# Reading a Nanobody Interface, One Edit at a Time

Our target was the DNA-directed RNA polymerase subunit alpha C-terminal domain-containing protein from Eubacteriales, and the chain shown may be only one domain of it. The binder was a nanobody of 113 residues.

Target sequence: MTGKEQINTLLCRKAFQKDMLERIGIDLDEEKHNVLVEVIESAFHRTDERNAEIIQKRYINFYTLERLADEYGVTKERIRQVVRDFGGVMEDEYFSVRCRRNPTETNPLLNTSVLKAGFSFRTSTALKSNDIDTIGILKQYSEKELLNCTGIGIACVQEIKMRFHKLGISLKQEL

Starting binder sequence: QVQLQESGGGLVQPGGSLRLSCAASGTDDPVLLMGWYRQAPGKERELVASITSRGTAKYAESVEGRFTISRDNVKNTLYLQMNSLKPEDTAMYYCRDIFTQSWGQGTQVTVSS

Computed backbone of the complex, before any changes:
């Protein structure tokens, strides 16, 4: 059984679906398989080896909480905590994958209108007239690409760079 | 069943370098979470480094900054670049497919003056 086959087995386990996926709102029928594989692989990577073994035994090998408690010399409540903590790691990793795939949905700064981002009237108006409505869209431009936009000159680009620096973000790098 | 074969071990002086390789066979898919473990004489086996199929790496504190784990997903091969080796790094080094808990046979690394 390969690691990919083990992840497929976890995804088919109703107990795993209930404890891990339903809790964080993952729709197994709508979410892409490679996203789920990435999330689970990353969650196991962030989990210490002992606790990762507990999760595998619980959901792949159908171990009871009592059997795990006896085998690892801990209480059933400690095993419940390991399961709960893994669910938290799963949630964090799912959020991270969503951020990478849809950055504008998950960072409120990136959804900020350019009209409300602290730019001068001239700069914000020029950005809007080029259909650059949010910080997230603006971040997708390089300096050269902005200079090619109507009404956006060197002074506007420098203002944008200064404001981005204060916000802790940067424009797209030149290739 | 995934089969793992390590190579690249040997005898090296303190401060030296070695590069370990682990070839995975028996599957057409990339192996997912992989790791290097080591076992010194009289000690328990310990994780040295692990890496996801996307390339995210994690290291034991004792080797961080000196060792680099990497992988080639096309060849299904795992690497460990070991720099600034110390006598304390002397051990049998094992490749592991962490999800399947499959082990390679090991390759000996000896750091001696």
């Amino acid at each position: 059984m390969t690691g990919k086959e083990q992840i497929n087995t976890l995804l088919c386990r109703k107990a795993f679906q209930k404890d891990m996926l339903e809790r964080i709102g993952i729709d197994l029928d709508e979410e892409k398989h490679n996203v789920l594989v990435e999330v689970i692989e990353s969650a196991f990577h962030r989990t210490d080896e002992r606790n990762a073994e507990i999760i595998q035994k619980r959901y792949i090998n159908f171990y009871t909480l009592e059997r795990l408690a006896d085998e690892y010399g801990v209480t059933k409540e400690r095993i419940r905590q390991v399961v709960r903590d893994f669910g938290g790691v799963m949630e964090d990793e799912y959020f991270s994958v969503r951020c990478r795939r849809n950055p504008t949905e998950t960072n409120p700064l990136l959804n900020t209108s350019v009209l409300k981002a602290g730019f001068s009237f001239r700069t914000s108006t020029a950005l809007k007239s080029n259909d650059i409505d949010t910080i997230g869209i603006l971040k997708q431009y390089s300096e050269k690409e902005l200079l090619n936009c109507t009404g956006i000159g060197i002074a506007c680009v420098q203002e944008i760079k200064m404001r981005f620096h204060k916000l802790g973000i940067s424009l797209k790098q030149e290739l | 069943q995934v089969q793992l074969q390590e190579s690249g071990g040997g005898l090296v002086q303190p401060g030296g370098s070695l590069r370990l390789s682990c070839a995975a066979s028996g599957t057409d898919d990339p192996v997912l979470l992989m790791g290097w473990y080591r076992q010194a004489p009289g000690k328990e086996r310990e994780l040295v480094a692990s890496i996801t199929s996307r390339g995210t790496a994690k290291y034991a504190e004792s080797v961080e900054g000196r060792f680099t784990i990497s992988r080639d997903n096309v060849k299904n091969t795992l690497y460990l670049q070991m720099n600034s080796l110390k006598p304390e790094d002397t051990a049998m080094y094992y490749c592991r497919d962490i999800f399947t808990q499959s082990w390679g046979q090991g390759t000996q690394v000896t750091v001696s003056s």

Residues in both chains were numbered sequentially along the sequences shown, so the nanobody numbers do not follow an antibody scheme. The structures and outcomes here were all computed by a structure prediction model, not measured, and real binding may differ.

Let me begin with the site. The nanobody sat mostly on helices of the target, with the target's N-terminal residues at one edge. The surface mixed greasy patches, such as target Ile7 and Phe44, with acidic residues, namely target Glu38, Glu41 and Glu49. Target His45 and Gln56 added polar groups.

All three binder loops took part. From CDR1, binder Leu32 and Leu33 covered nonpolar and mixed surface. From CDR2, binder Ser50 and Lys58 hydrogen-bonded to target His45, binder Ser53 to target Glu41, and binder Arg54 formed a salt bridge with target Glu38. From CDR3, binder Phe99 lay against target Ile7 and Phe44, while binder Arg96 paired with target Glu49. In each round, edits were made to the running best, the best design up to that point.

## 1. Serine 53 to arginine

The serine 53 to arginine edit was predicted to hurt, and badly. The running best stayed as it was.

Binder Ser53, in CDR2, had hydrogen-bonded to target Glu41 through both its side chain and its backbone. With arginine there, the model could no longer place the complex with confidence. Arginine's positive charge might have been expected to suit a glutamate, but the much larger side chain probably did not fit where the small serine had been.

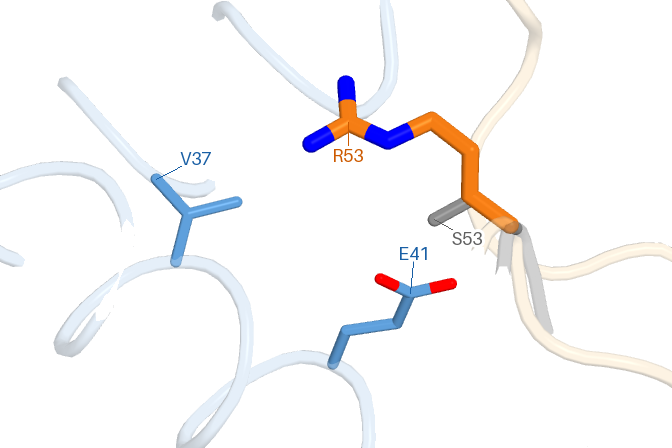
Close-up of binder serine 53 to arginine, old side chain gray and new one orange, with target Val37 and Glu41 in blue. Throughout, dashed lines are the polar contacts of just the one model drawn; the text follows the consensus of the predictions, so the two can differ.

## 2. Threonine 27 to aspartate, with serine 50 to glycine

With these two edits in place, the running best was predicted to remain by far the better binder of the target. It was kept.

Binder Thr27, in CDR1, had only grazed target Thr2. Binder Ser50, in CDR2, had hydrogen-bonded to target His45, and glycine has no side chain with which to do that. That loss may have contributed, but the binding pose became uncertain with both edits present, so the damage could not be assigned to either one.

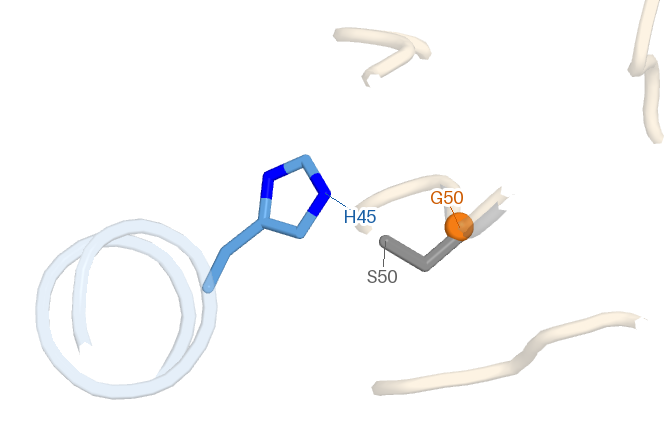
Close-up of binder serine 50 to glycine, laid onto the earlier design's pose, with target His45 drawn.

## 3. Serine 50 to leucine, with threonine 100 to lysine

Owing to this pair of edits, the modelled complex weakened greatly. The running best did not change.

Leucine at binder position 50 could not replace serine's hydrogen bond to target His45. In CDR3, binder Thr100 had rested against target Thr2, and lysine brought length and a positive charge to that spot. The prediction gave no dependable pose for the pair. A greasy side chain in place of a polar one is a plausible part of the trouble, though the two edits were not separated.

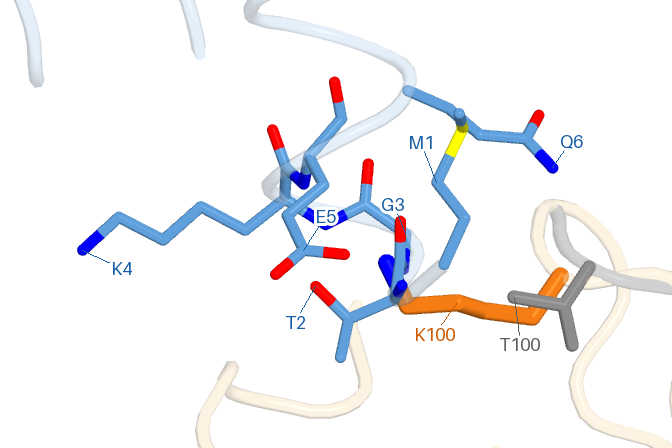
Close-up of binder threonine 100 to lysine, laid onto the earlier design's pose, with target Met1, Thr2, Gly3, Lys4, Glu5 and Gln6 drawn.

## 4. Serine 53 to glycine

Against the target, the glycine 53 form was predicted to perform far worse than the running best, which was retained.

This was the second look at binder position 53, now with a smaller residue instead of a larger one. Glycine still has a backbone, but it lacks the hydroxyl group that had let serine's side chain bond to target Glu41. Once again the model lost confidence in the arrangement. Set beside the arginine result, this suggests that the site favored a side chain both small and polar.

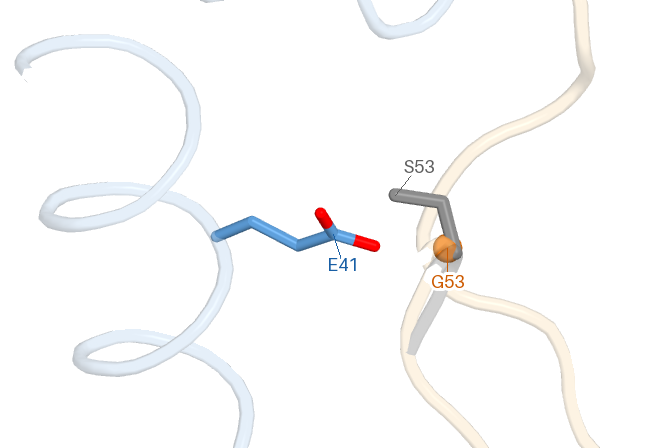
Close-up of binder serine 53 to glycine, laid onto the earlier design's pose, with target Glu41 drawn.

## 5. Threonine 56 to aspartate

Predicted affinity of the binder for the target following threonine 56 to aspartate, with the running best as reference, increased by a large margin. The edit was carried forward.

The contacts hardly prepared us for that. Binder Thr56, in CDR2, had only brushed target His45, and so did Asp56. Elsewhere, binder Leu32 even gave up its contact with target Lys4. A negative charge near a histidine, which can carry a positive one, may have helped, but the listed contacts do not explain so large a gain.

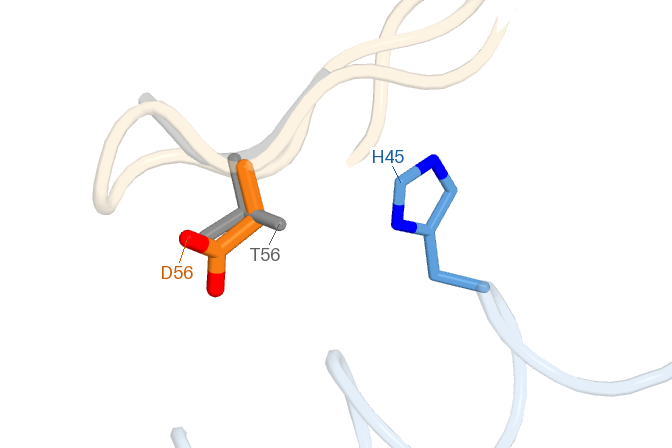
Close-up of binder threonine 56 to aspartate, with target His45 drawn.

## 6. Serine 50 to threonine

Serine 50 to threonine, when placed in the running best, was predicted to leave binding to the target about where it was. The running best kept its serine.

Here binder position 50 was changed alone. Threonine also carries a hydroxyl group, and it kept the hydrogen bond to target His45, which probably explains the small effect. Around it, the backbone of binder Asp56 gained a hydrogen bond to target His45, while binder Gln101 lost one to target Gln56.

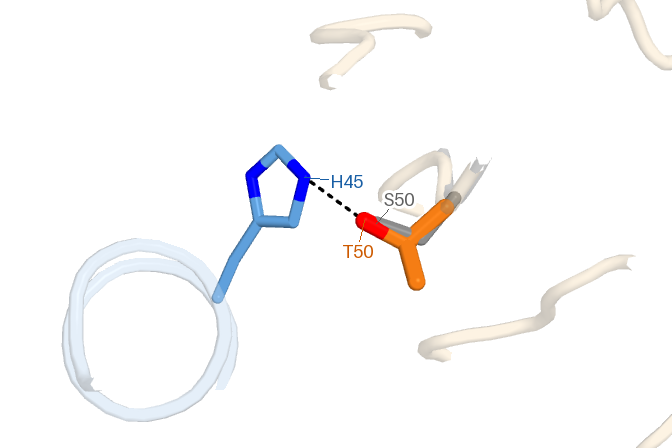
Close-up of binder serine 50 to threonine, with target His45 drawn.

## 7. Aspartate 29 to tyrosine, with aspartate 56 to histidine

This pair of edits was predicted to hurt, plainly though not drastically. Neither was carried forward.

Binder residue 29, in CDR1, only skimmed target Lys4, as aspartate or as tyrosine. Binder position 56 stayed near target His45, and its new histidine also came close to target Arg100. Both edits removed a negative charge from a neighborhood with basic target residues, which may be why the prediction fell. Which edit mattered more was left open.

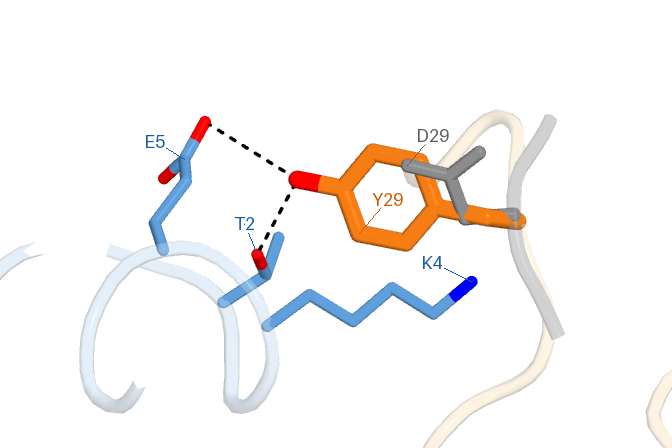
Close-up of binder aspartate 29 to tyrosine, with target Thr2, Lys4 and Glu5 drawn.

## 8. Leucine 33 to arginine

With leucine 33 to arginine, the running best was predicted to be much the better binder of the target, and it stood.

Binder Leu33, in CDR1, had lain against target Phe44 and His45, while its backbone hydrogen-bonded to target Glu41. Arginine left the model without a settled pose. The likely reason is that a long, charged side chain was a poor substitute for a greasy one beside an aromatic phenylalanine, even with an acidic residue close by.

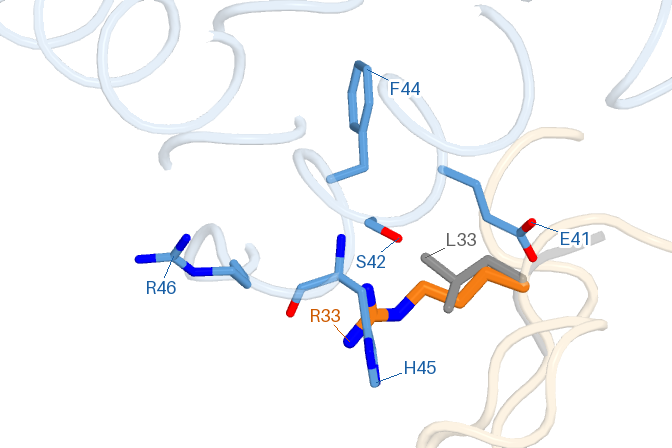
Close-up of binder leucine 33 to arginine, laid onto the earlier design's pose, with target Glu41, Ser42, Phe44, His45 and Arg46 drawn.

## 9. Aspartate 29 to glutamate, with arginine 54 to lysine

Owing to these two edits, the modelled complex strengthened by a clear step. Both were carried forward.

Glutamate kept the negative charge at binder position 29 and still made only slight contact with target Lys4. In CDR2, binder Arg54 had formed a salt bridge with target Glu38 but had also sat near target Arg100, a like charge. Lysine stayed against target Glu38, without the listed salt bridge, and was no longer listed near Arg100. Relief from that repulsion may have helped, though the edits came together and neither can claim the gain.

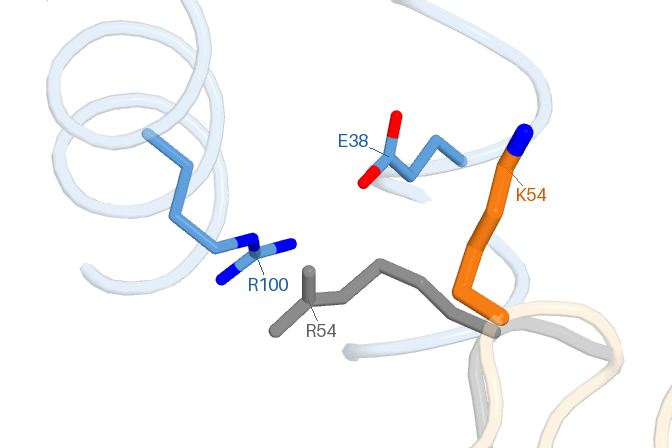
Close-up of binder arginine 54 to lysine, with target Glu38 and Arg100 drawn.

## 10. Serine 50 to glutamate, with phenylalanine 99 to histidine

Against the target, the form with these two edits was predicted to perform far worse than the running best. Both were dropped.

Binder Ser50 had still been bonded to target His45. Binder Phe99, in CDR3, had covered target Gly3, Ile7, Glu41 and Phe44. Histidine is aromatic too, but smaller and more polar, so it was probably less at home against that greasy surface. The pose was no longer reliable, and the share owed to glutamate 50 remained unknown.

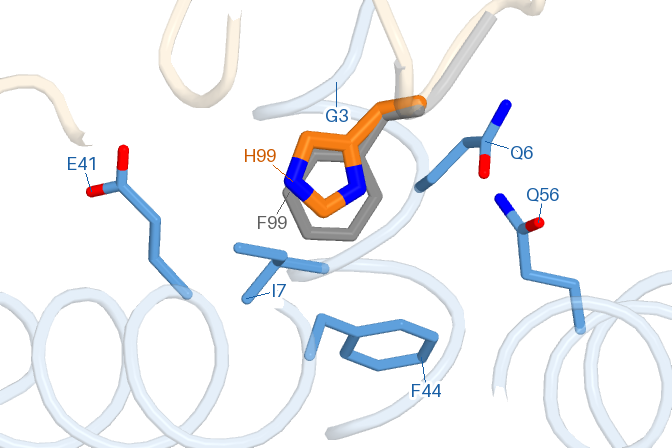
Close-up of binder phenylalanine 99 to histidine, laid onto the earlier design's pose, with target Gly3, Gln6, Ile7, Glu41, Phe44 and Gln56 drawn.

## 11. Isoleucine 98 to asparagine

Predicted affinity of the binder for the target following isoleucine 98 to asparagine, with the running best as reference, decreased. The isoleucine stayed.

Binder Ile98, in CDR3, had made only a light contact with target Gln56. Asparagine touched target Gln56 and Glu49, both just as lightly. Its polar group gained no listed hydrogen bond, so giving up a greasy side chain probably brought no return.

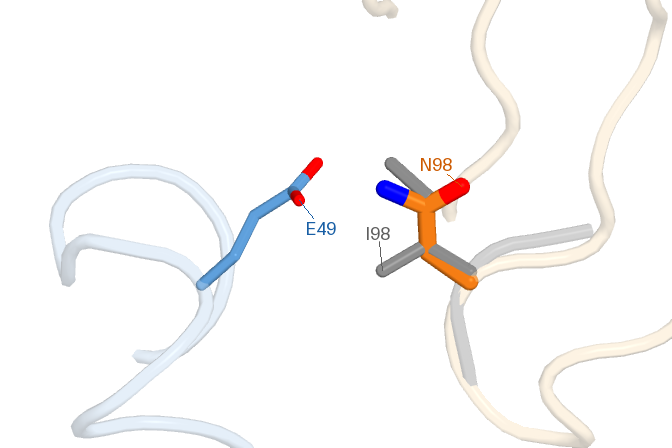
Close-up of binder isoleucine 98 to asparagine, with target Glu49 drawn.

## 12. Leucine 32 to phenylalanine, with lysine 54 to glutamate

This pair, when placed in the running best, was predicted to shift binding to the target very unfavorably. The running best was unchanged.

Binder Leu32 had rested on target Gly3, Lys4, Ile7 and Glu41, and phenylalanine asked that pocket to take a bulkier ring. Binder Lys54 had lain against target Glu38, and glutamate set a negative charge facing another. That repulsion is a reasonable suspect, but the pose was lost with both edits present and the blame could not be divided.

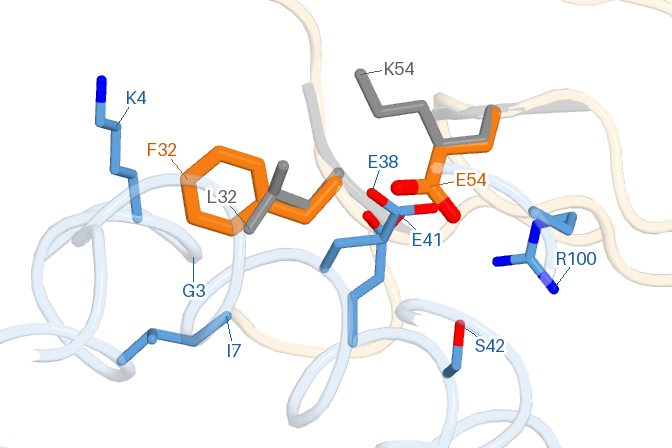
Close-up of binder leucine 32 to phenylalanine and lysine 54 to glutamate, laid onto the earlier design's pose, with target Gly3, Lys4, Ile7, Glu38, Glu41, Ser42 and Arg100 drawn.

## 13. Arginine 96 to histidine

The arginine 96 to histidine edit was predicted to hurt severely, and arginine was kept.

Binder Arg96, in CDR3, had held a salt bridge with target Glu49. Histidine only grazed that glutamate. It is shorter than arginine and often uncharged, so the lost charge pairing is the likely cause.

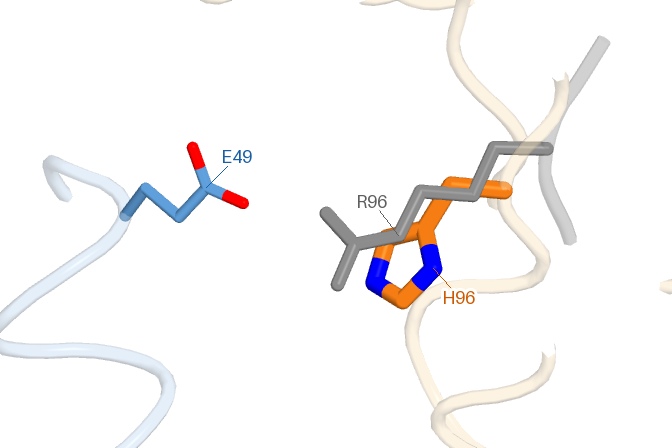
Close-up of binder arginine 96 to histidine, with target Glu49 drawn.

## 14. Serine 53 to arginine, with threonine 100 to isoleucine

With these two edits made, the running best was predicted to be the better binder of the target by a wide margin. It went on unaltered.

Arginine had already failed alone at binder position 53, in an earlier background, and again serine's bonds to target Glu41 were at stake. That may account for much of the result. Isoleucine 100, which replaced a threonine resting against target Thr2, could not be judged from this pairing, since no confident placement emerged.

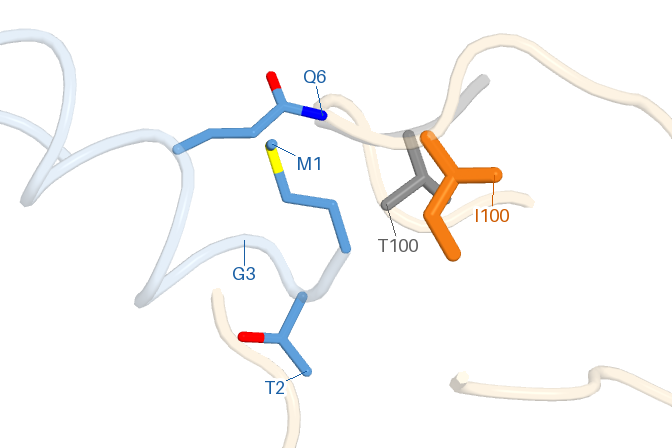
Close-up of binder threonine 100 to isoleucine, with target Met1, Thr2, Gly3 and Gln6 drawn.

## 15. Isoleucine 98 to phenylalanine

Owing to isoleucine 98 to phenylalanine, the modelled complex strengthened clearly, and the edit was carried forward.

Where isoleucine had barely met target Gln56, phenylalanine lay against target Phe44, Ala52 and Gln56, and its backbone hydrogen-bonded to Gln56. Binder Leu32 reached target Val37, and binder Leu47 reached target Glu49. In exchange, binder Phe99 lost its contact with target Gly3 and its backbone bond to Gln56. The larger aromatic side chain probably helped by covering more nonpolar surface.

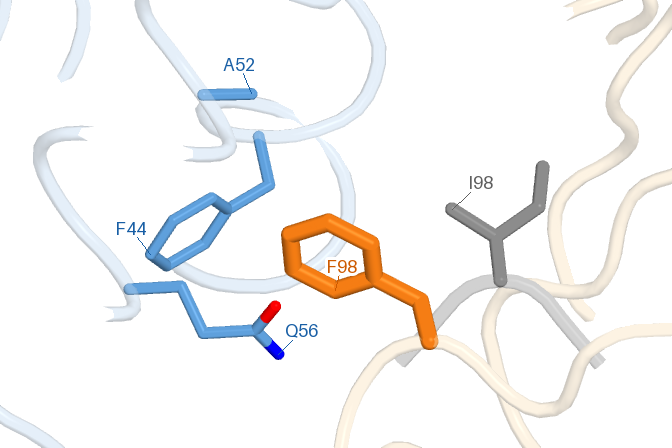
Close-up of binder isoleucine 98 to phenylalanine, with target Phe44, Ala52 and Gln56 drawn.

## 16. Lysine 58 to threonine

Against the target, the threonine 58 form was predicted to perform far worse than the running best, so lysine remained.

Binder Lys58, in CDR2, had used its side chain to hydrogen-bond to the backbone of target His45 and Thr47. Threonine still bonded to His45 but no longer to Thr47, plausibly because it is shorter. Bonds made by binder Asp56 and Arg96 also disappeared.

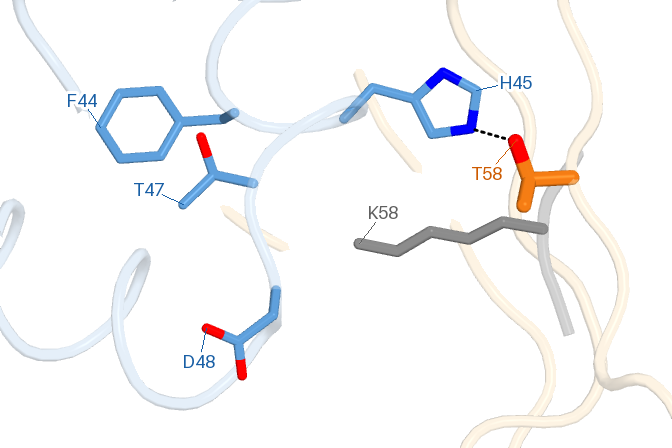
Close-up of binder lysine 58 to threonine, with target Phe44, His45, Thr47 and Asp48 drawn.

## 17. Serine 50 to leucine, with lysine 54 to asparagine

Predicted affinity of the binder for the target following these two edits, with the running best as reference, decreased sharply. Neither was adopted.

Binder Ser50 now only touched target His45 lightly. Binder Lys54 lay against target Glu38, though near target Arg101, a like charge. Asparagine removed both the attraction and the repulsion. Losing the positive charge beside Glu38 may have cost more than it saved, but leucine 50 was present too, and the pose was not trustworthy.

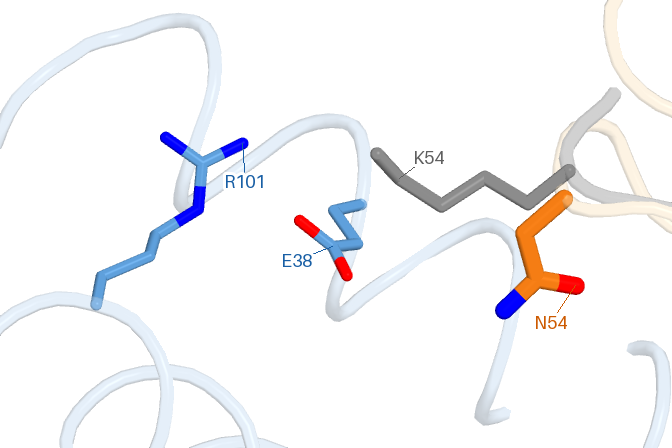
Close-up of binder lysine 54 to asparagine, laid onto the earlier design's pose, with target Glu38 and Arg101 drawn.

## 18. Leucine 32 to isoleucine, with phenylalanine 98 to serine

This pair, when placed in the running best, was predicted to shift binding to the target strongly in the wrong direction. The running best was left as it stood.

Isoleucine 32 still covered target Gly3 and Lys4 and met Ile7, but lost Val37 and Glu41. Serine 98 kept only a faint touch on target Gln56, having given up Phe44 and Ala52. The loss of that aromatic coverage probably mattered, though the share due to isoleucine 32 was not isolated.

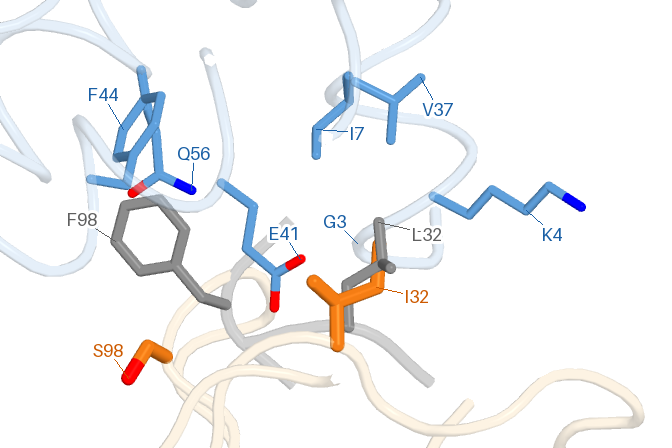
Close-up of binder leucine 32 to isoleucine and phenylalanine 98 to serine, with target Gly3, Lys4, Ile7, Val37, Glu41, Phe44 and Gln56 drawn.

## The design that came out on top

The overall best was the design from round 15, predicted to be far better than the start. It carried aspartate 56, glutamate 29, lysine 54 and phenylalanine 98.

Final binder sequence: QVQLQESGGGLVQPGGSLRLSCAASGTDEPVLLMGWYRQAPGKERELVASITSKGDAKYAESVEGRFTISRDNVKNTLYLQMNSLKPEDTAMYYCRDFFTQSWGQGTQVTVSS

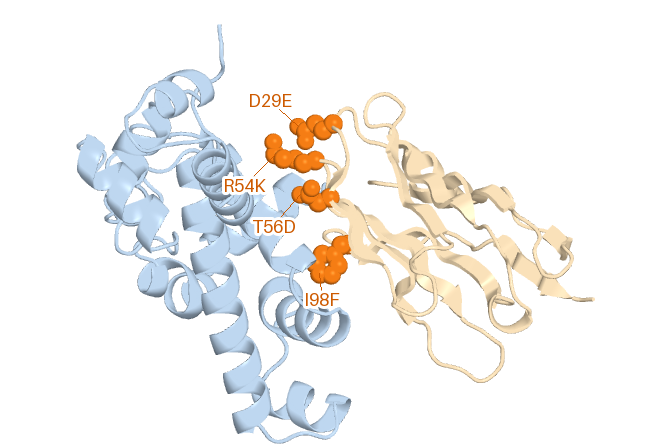
The whole final complex, target pale blue and binder pale orange, with the side chains that differ from the start as orange spheres.

## What this target wants from a binder

The predictions favored a greasy center with polar and charged contacts around it. At binder position 98, phenylalanine beat isoleucine, and asparagine fell below it, so a large aromatic residue looked best near target Phe44 and Ala52. Binder Leu33 should stay nonpolar. Leu32 and Phe99 also seemed worth keeping, though their replacements were tested only in pairs.

Charge had to match its surroundings. Binder Arg96 suited target Glu49, and histidine was a poor stand-in. A positive residue at position 54 appeared to suit target Glu38, with lysine part of a successful pair, while glutamate and asparagine appeared only in failing ones. Aspartate at position 56 gave a large predicted gain that its contacts did not explain. Glutamate at position 29 was acceptable, but its own effect was never isolated.

Small polar groups mattered as well. Binder Ser53, facing target Glu41, tolerated neither arginine nor glycine. Position 50 accepted serine or threonine near target His45; glycine, leucine and glutamate there all came in failing pairs, so they are doubtful rather than excluded. Lys58 was favored over threonine for its reach to the target backbone. Threonine 100 is best left alone for now, since lysine and isoleucine were never tried there by themselves.

For a next design, the predictions favor keeping these anchors, adding aromatic coverage where greasy surface is still open, and avoiding bulk at position 53 or negative charge facing target Glu38.